# Reshaping a minibinder against a Kalanchoe Bet v I/major latex protein

The surface this binder covers runs along an exposed β-strand, with a short helical patch at one end, a loop bearing a tryptophan at the other, and more sheet alongside. It belongs to a Bet v I/major latex protein domain-containing protein from Kalanchoe fedtschenkoi.

Target: MASVEVSEAEAAGGLESEEPSLVGKLEDSIEIKSNAGDFHDVFSCRPHHIPNVSPDNIQGCGMHEGDWGTPGSTIVWDYVHEGKKKFAKEIVEAIDHENYSTTFKVIEGDIMEYYKNFRLIVKATPKKDGEGSIVHWTLEYEKLHENIPDPTSLMEFLHAISKDIDLHLQEVAAAGKNE

Starting binder, 70 residues: NDVYLDVDYYVYNGYVSLDAYIKDEDGGILFEYVLVVPLEDYDEDEVIEEILDYVRKNRPYDYIYVRRRR

Predicted complex (target, then binder):
């Protein structure tokens, strides 16, 4: 009964008869110890602090156009990924201060050799019992060619940066520093 | 169009952190870029050239006059 239905689905080609989709999406999450709002403020309002926090991953961050913390602004990043210096220019499409979510769209950069309509969405959610948070990353994209892999290495890169931010926020809280 | 590069920097935790500003003739900020370099690798002239190369790739300025803050 179930095996016939599975075989019929494959043979009927409902999923098999569709053209391979170039549109892709990756979602993944990590747990952090820091407050969700504090984490989100780094990405939404002061992303130019990230080179100081995760310098092995992000070496530069600049305001190309607009003001920090403002939807519609344009941010440039200088980073090392997979042992190679890369850059990205991103528009801040949206900042949701109520749900701690920020959307970046890549408009220039090294990844555009492989993708278009590339968006990164970071969201931080308080854990149920109020101890720490969950950081959700969503990558939305369209591959330029069918042979291009999904950007799983970039997702791992974003998790590494997120952990460095979490450690920094914990250190600031423990030290009582405001610099 | 002539613009000016001003750089504020400090050292912490074995890194040099640079806050670079591109300003117009009236002092208006056109571009801001934060760059962090390991202290053991820091060479001021090399870092300034890296910033200038980055700016030239992203903005069509003819001349950038470097002013360094000490």
């Amino acid at each position: 009964m179930a095996s016939v239905e599975v075989s019929e689905a494959e043979a009927a080609g409902g999923l098999e008869s569709e053209e391979p989709s170039l549109v892709g999406k990756l979602e993944d999450s990590i747990e952090i110890k820091s407050n969700a709002g504090d984490f989100h403020d780094v990405f939404s309002c002061r992303p130019h602090h990230i080179p100081n926090v995760s310098p092995d991953n992000i070496q530069g961050c600049g305001m190309h156009e607009g003001d920090w913390g403002t939807p519609g602004s344009t941010i440039v990043w200088d980073y090392v990924h997979e042992g190679k210096k890369k850059f990205a220019k991103e528009i801040v499409e949206a900042i949701d201060h109520e749900n701690y979510s920020t959307t970046f769209k890549v408009i220039e950069g090294d990844i555009m050799e492989y993708y278009k309509n590339f968006r990164l969405i970071v969201k931080a959610t308080p854990k149920k019992d109020g101890e720490g948070s969950i950081v959700h990353w969503t990558l939305e994209y369209e591959k330029l060619h069918e042979n291009i892999p999904d950007p799983t290495s970039l997702m791992e890169f974003l998790h590494a940066i997120s952990k460095d931010i979490d450690l920094h926020l914990q250190e600031v809280a423990a030290a009582g520093k405001n610099e | 169009n002539d613009v000016y590069l001003d750089v504020d920097y400090y050292v912490y935790n074995g890194y040099v952190s640079l806050d670079a500003y591109i300003k117009d003739e009236d002092g208006g900020i056109l571009f801001e870029y934060v760059l962090v370099v390991p202290l053991e690798d820091y060479d001021e002239d090399e870092v300034i050239e890296e910033i200038l190369d980055y700016v030239r790739k992203n903005r069509p300025y003819d001349y950038i006059y470097v002013r360094r803050r000490r």

The binder lays its third strand against target residues Q59 to M63, pairing backbone to backbone, while its helix rests on the neighboring sheet. Every structure here is computed, and every verdict on binding is a prediction from a modeled interface, with nothing measured. Each step mutates the running best and is compared with it.

## Step 1: E32->R and E50->I

Binder E32, on strand 3, pairs with the target's M63 backbone and hydrogen-bonds to W68. E50, on the helix, forms a salt bridge with target K85 but sits near the like-charged D78.

There is reason to expect that these mutations weaken binding. The model cannot place the variant reliably, so neither can be singled out.

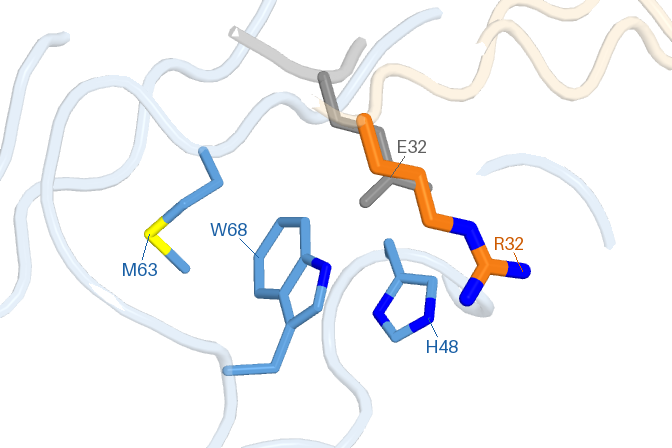
E32->R near target H48, M63 and W68, with the old side chain gray, the new one orange and target residues blue. The close-ups each come from a single predicted structure, whose polar contacts are dashed; the text counts only contacts that most of the models share.

## Step 2: L35->G and R59->E

Binder L35, on strand 3, leans on target Q59. Binder R59, in the loop after the helix, touches target H64 and hydrogen-bonds to its backbone.

The pair is predicted to leave binding about the same, and is not kept. Glycine only grazes target Q59 and G60, while glutamate still touches and hydrogen-bonds to H64. Neither original side chain looks essential.

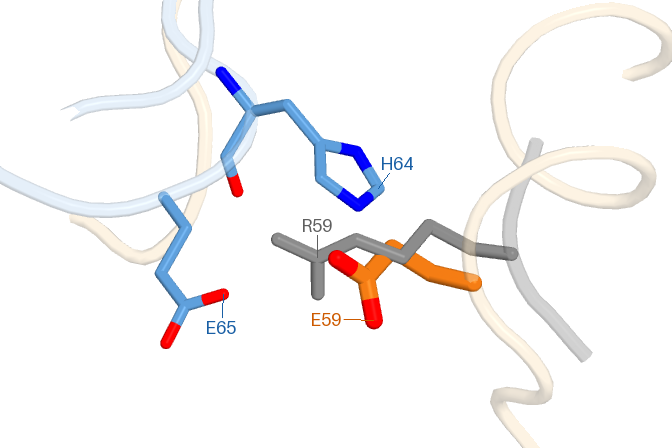
R59->E beside target H64 and E65.

## Step 3: Y54->F and K57->R

Both sit on the binder's helix, where Y54 rests against target V76 and K57 has no lasting contact.

Against the running best, this pair wins on predicted binding and is carried forward. F54 keeps the V76 contact, and R57 forms a salt bridge with target D78. Elsewhere, binder Y10 gains a hydrogen bond to target N52, and binder E50 leaves both D78 and K85. Offering D78 a positive partner in place of a negative neighbor plausibly helps, though the mutations are not tested separately.

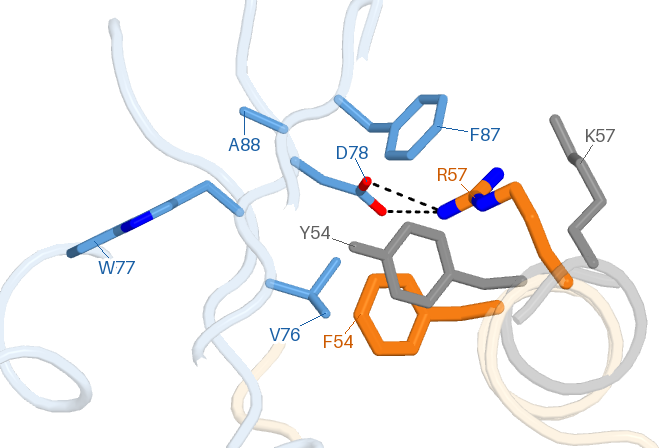
Y54->F and K57->R facing target V76, D78 and F87.

## Step 4: Y10->E, Y12->F, Y15->K and R59->E

On the binder's first two strands, Y10 and Y12 hydrogen-bond to target N52, while Y15 covers P55 and hydrogen-bonds to D56. Binder R59 bonds to the target's H64 backbone.

The model points to impaired binding and finds no convincing placement. R59->E was tolerated in step 2, so suspicion falls on changing the tyrosines together.

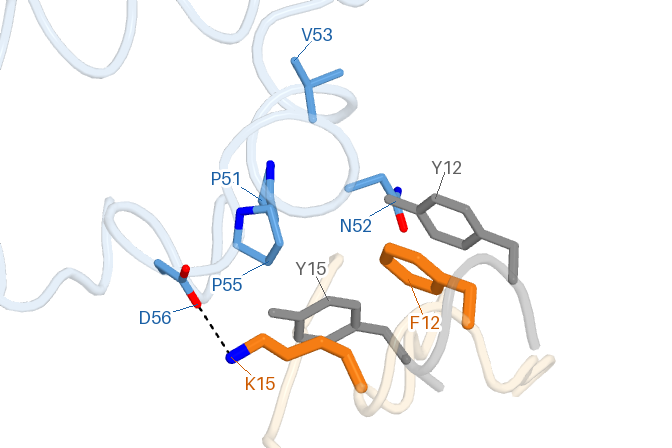
Y15->K and Y12->F near target N52, P55 and D56.

## Step 5: E32->R and R59->Q

Binder E32 engages target M63 and W68, and R59 holds the H64 backbone.

The binder carrying these mutations is expected to underperform the running best, and its position is uncertain. Arginine at 32 has now appeared in two losing variants. It may fit poorly beside W68, but it is never tested alone.

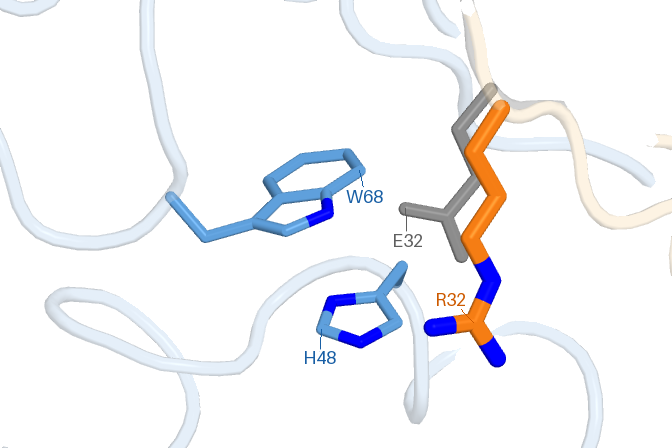
E32->R near target H48 and W68.

## Step 6: L35->F and V36->N

On strand 3, binder L35 brushes target Q59 and G60. V36 nestles against target P51 and N52 and pairs with the Q59 backbone.

There is reason to expect much weaker binding, and no dependable complex emerges. Valine favors strands and suits a proline's nonpolar ring, whereas asparagine does neither well. The bulk of F35 could also contribute.

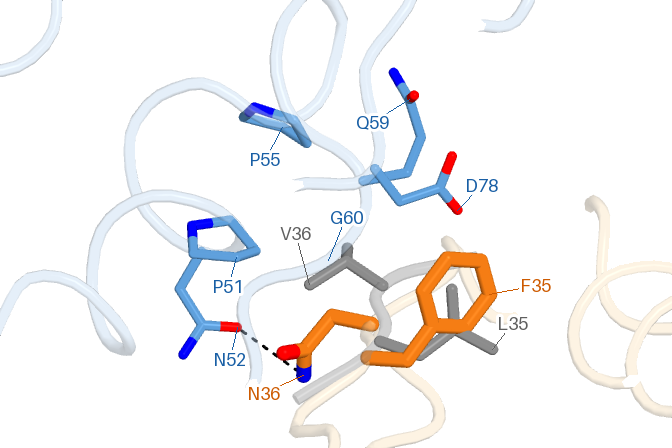
V36->N and L35->F near target P51, N52, Q59 and G60.

## Step 7: N58->Y and R59->Y

At the end of the binder's helix, N58 touches target H64, and both it and R59 hydrogen-bond to that residue.

The tyrosines make little difference to computed binding and are not kept. Y58 spreads across target H64, V76 and K89, while Y59 touches H64 and retains the backbone bond. Extra contact here apparently buys little.

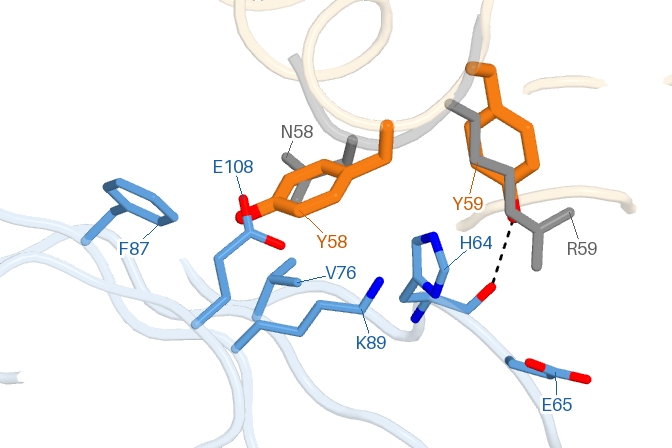
N58->Y and R59->Y near target H64, V76 and K89.

## Step 8: V36->G and F54->W

Binder V36 sits against target P51 and N52, and F54 against V76.

Against the running best, this pair loses heavily on predicted binding, with no trustworthy placement. Glycine removes a nonpolar side chain and may loosen the pairing strand, while tryptophan may crowd the space beside V76. Either could be responsible.

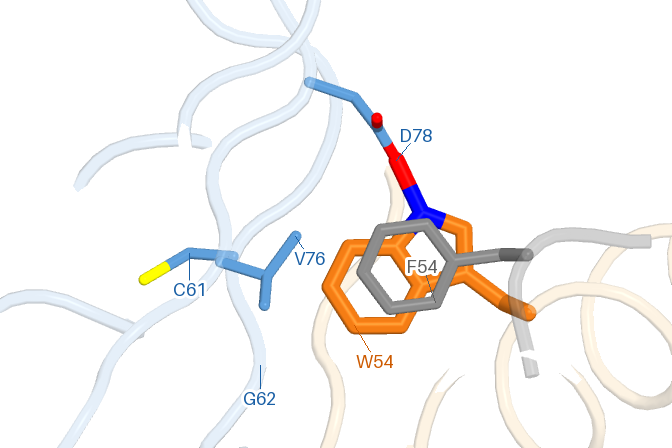
F54->W near target G62, V76 and D78.

## Step 9: F31->M and E32->N

Binder F31, on strand 3, lies against target M63 and H64. E32 bonds to the M63 backbone and to W68.

The model predicts improved binding, making this the running best. M31 only skims M63, N32 preserves the bonds E32 made, and binder N58 gains a hydrogen bond to target K89. Shedding a negative charge near the target's acidic E65 and D67 may help, though the contacts give no clear explanation.

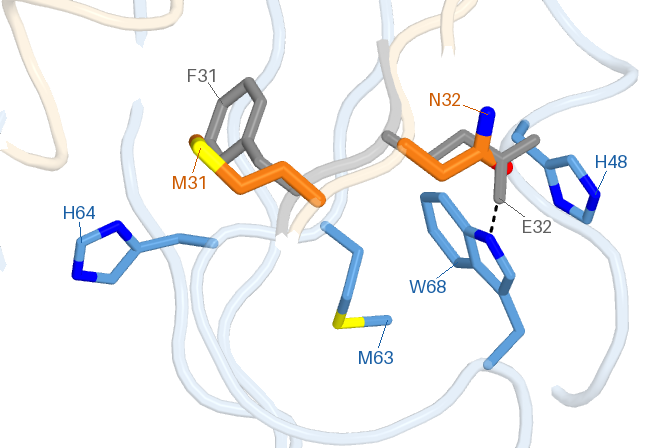
E32->N and F31->M beside target M63, H64 and W68.

## Step 10: N32->K and N58->Q

Binder N32 bonds to target M63 and W68. N58 touches target H64 and hydrogen-bonds to K89.

This variant is predicted to fall far short of the running best. The model cannot settle on a complex, leaving no contacts to explain the drop.

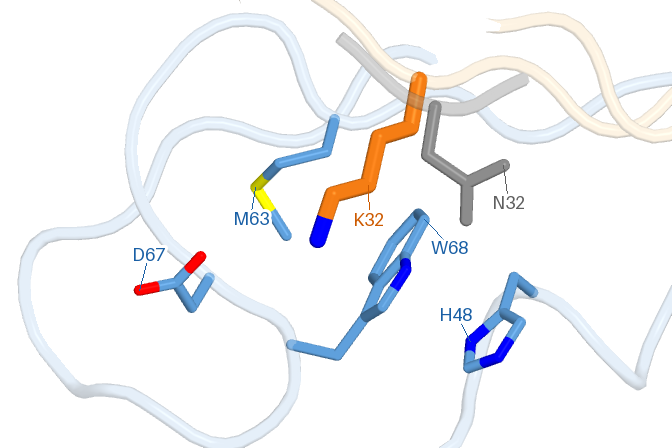
N32->K near target M63, D67 and W68.

## Step 11: Y12->F and N32->I

Binder Y12 lightly touches target N52, and N32 hydrogen-bonds to W68.

There is reason to expect these mutations to weaken binding greatly. F12 rests against N52, and I32 keeps the backbone pairing with M63 but meets W68 without a hydrogen bond. Both mutations remove polar groups, suggesting that nonpolar contact is a poor substitute at one or both sites.

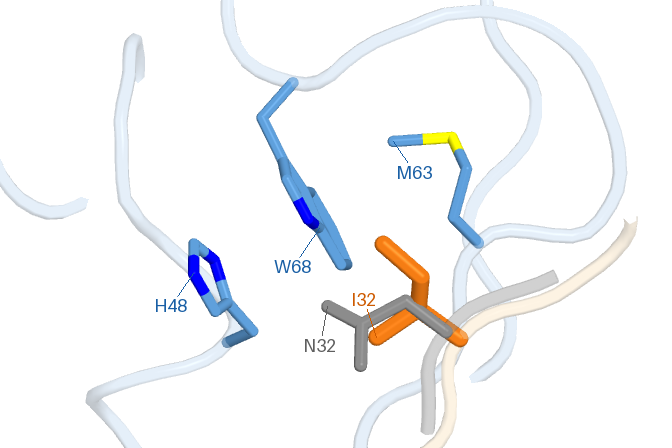
N32->I beside target H48, M63 and W68.

## Step 12: Y15->L, S17->A, R57->A and N58->H

On strand 2, binder Y15 engages target P55 and D56, and S17 hydrogen-bonds to N52. On the helix, R57 pairs with target D78, and N58 with H64 and K89.

The set makes predicted binding much weaker. L15 still covers P55, and H58 reaches target H64, V76 and F87, but these positions lose their polar links to D56, N52, D78 and K89. The combined loss probably outweighs the added contact.

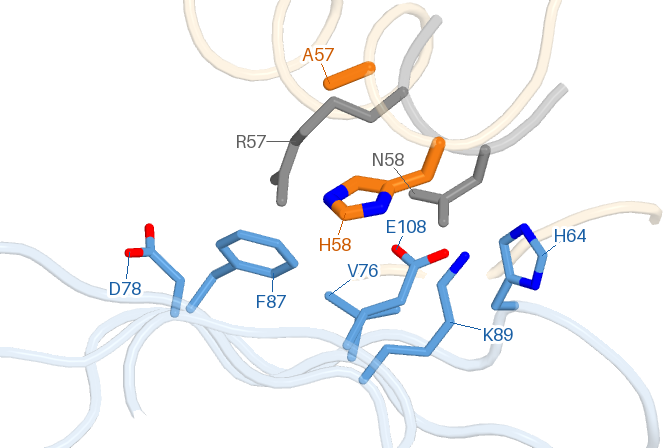
N58->H and R57->A near target H64, V76, D78 and F87.

## Step 13: Y10->S, Y15->F, L35->M and R57->Y

Binder Y10 grazes target N52, and L35 grazes Q59 and G60. Y15 engages P55 and D56, while R57 forms the D78 salt bridge.

Against the running best, the set is a predicted tie and is not kept. S10 loses contact, M35 remains peripheral, and F15 keeps P55 without bonding to D56. Y57 trades the salt bridge for contact with target F87 and a hydrogen bond to E108, which may compensate.

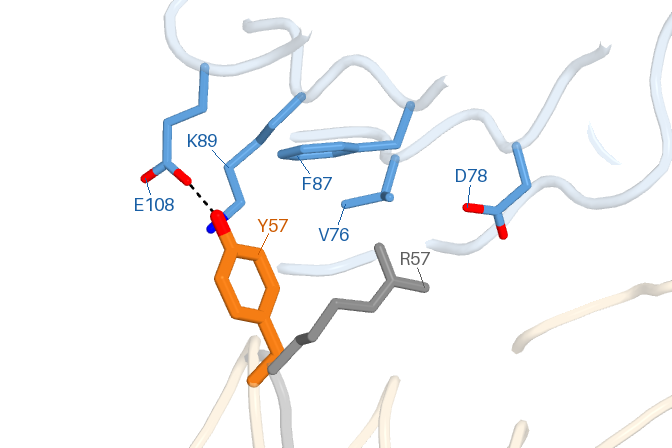
R57->Y near target D78, F87 and E108.

## Step 14: Y10->E, Y21->F, N32->K and R59->E

Binder Y10 brushes target N52, and Y21, on strand 2, has no persistent contact. N32 bonds to target M63 and W68, and R59 to the H64 backbone.

The model forecasts improved binding, and all four are carried forward. E10 and F21 stay clear of the target, and E59 just reaches H64. K32 keeps the backbone pairing, lies against W68 and forms a salt bridge with target D67. That is an appealing explanation, but the same lysine was in step 10's losing pair, so context seems to matter.

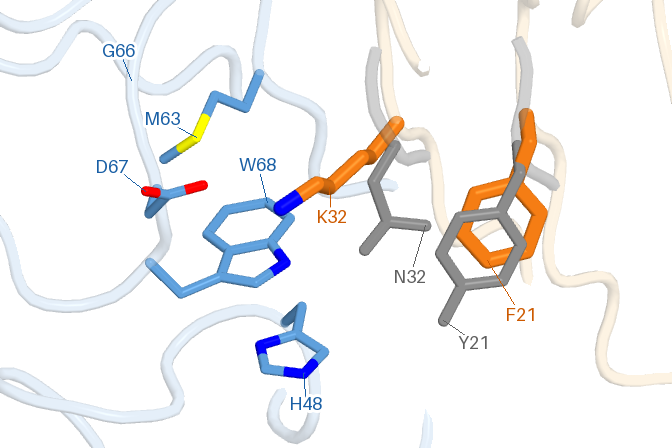
N32->K and Y21->F, with target M63, G66, D67 and W68.

## Step 15: V47->A and N58->Q

On the binder's helix, V47 makes no regular target contact. N58 touches target H64 and hydrogen-bonds to K89.

The binder carrying this pair is expected to outperform the running best and takes its place. A47 stays off the interface, and Q58 keeps the K89 bond while leaving H64. These contacts do not explain the gain. K32 and Q58, which fared badly together in step 10, now coexist in a different background.

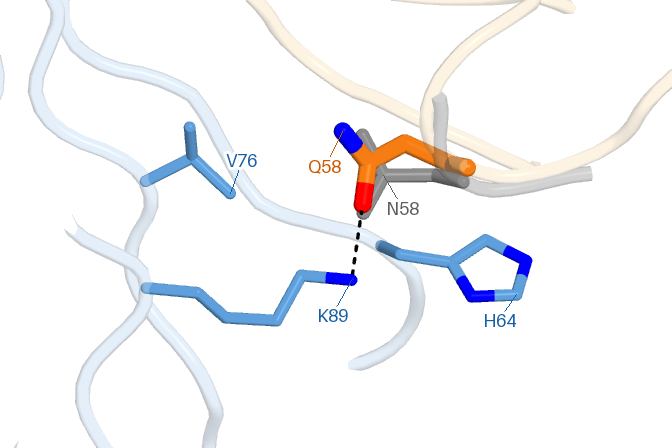
N58->Q near target H64, V76 and K89.

## Step 16: Y33->Q and R57->Y

Binder Y33, on strand 3, lies over target G60, C61 and G62 and hydrogen-bonds to D78. R57 also binds D78.

There is reason to expect far weaker binding, and the model offers no reliable placement. Since R57->Y was tolerated in step 13, Y33->Q is the likelier cause: glycines leave a flat surface that suits an aromatic ring. Removing both of D78's partners may compound the loss.

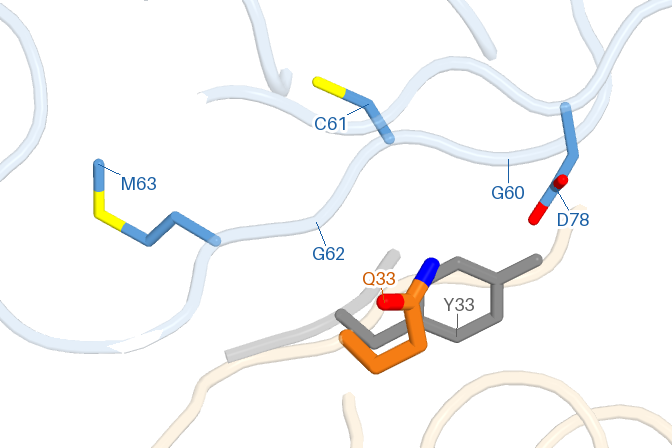
Y33->Q near target G60, C61, G62 and D78, with the variant laid onto the earlier design's pose.

## Step 17: M31->L, K32->E, R57->K and Q58->Y

Binder M31 touches target H64. K32 lies against M63 and W68, bonds to the G66 backbone and pairs with D67. R57 engages target D78, and Q58 engages K89.

These mutations make computed binding much weaker. L31 only skims M63, E32 hydrogen-bonds to W68, K57 grazes F87, and Y58 touches H64, V76 and K89. Losing the salt bridges to D67 and D78 is a plausible cause.

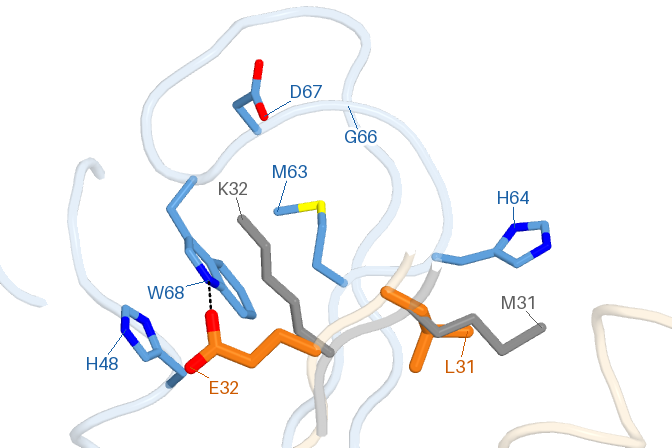
K32->E and M31->L near target M63, H64, D67 and W68.

## The best design

The overall best comes from step 15 and combines the mutations of steps 3, 9, 14 and 15. Its modeled interface is confident, and it is predicted to bind far better than the starting design.

Final binder: NDVYLDVDYEVYNGYVSLDAFIKDEDGGILMKYVLVVPLEDYDEDEAIEEILDFVRRQEPYDYIYVRRRR

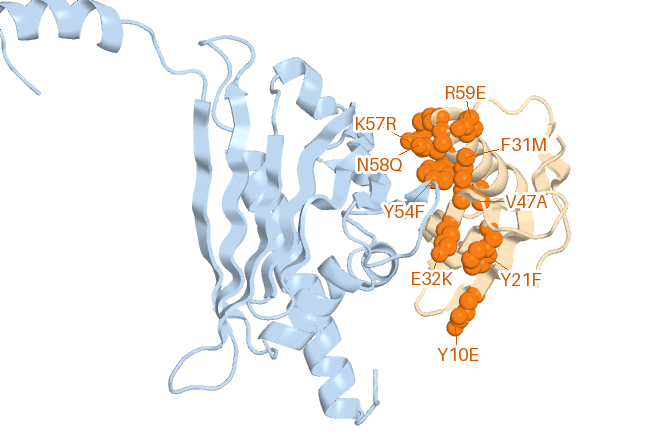
The final complex, with the target pale blue, the binder pale orange and side chains that differ from the start as orange spheres.

## What this target wants

The predictions favor a binder strand that pairs with the target's backbone at Q59, C61, M63 and E65. Along it, they favor tyrosine at binder position 33 over the glycines, and valines at 34 and 36 against the P51 patch. Position 32 does best with a side chain able to make polar bonds near target W68, with lysine reaching D67 in the best design.

On the binder's helix, the favored residues are phenylalanine at 54 against target V76, arginine at 57 for D78, and an amide at 58 for K89. Binder Y12, Y15 and S17 supply hydrogen bonds to target N52 and D56, while positions 10, 35 and 59 look more forgiving.

The predictions discourage glycine or asparagine at binder position 36, glutamine at 33, tryptophan at 54, arginine or isoleucine at 32, and removing several polar contacts at once. Each warning comes from mutations made in combination, so it may depend on the surrounding sequence.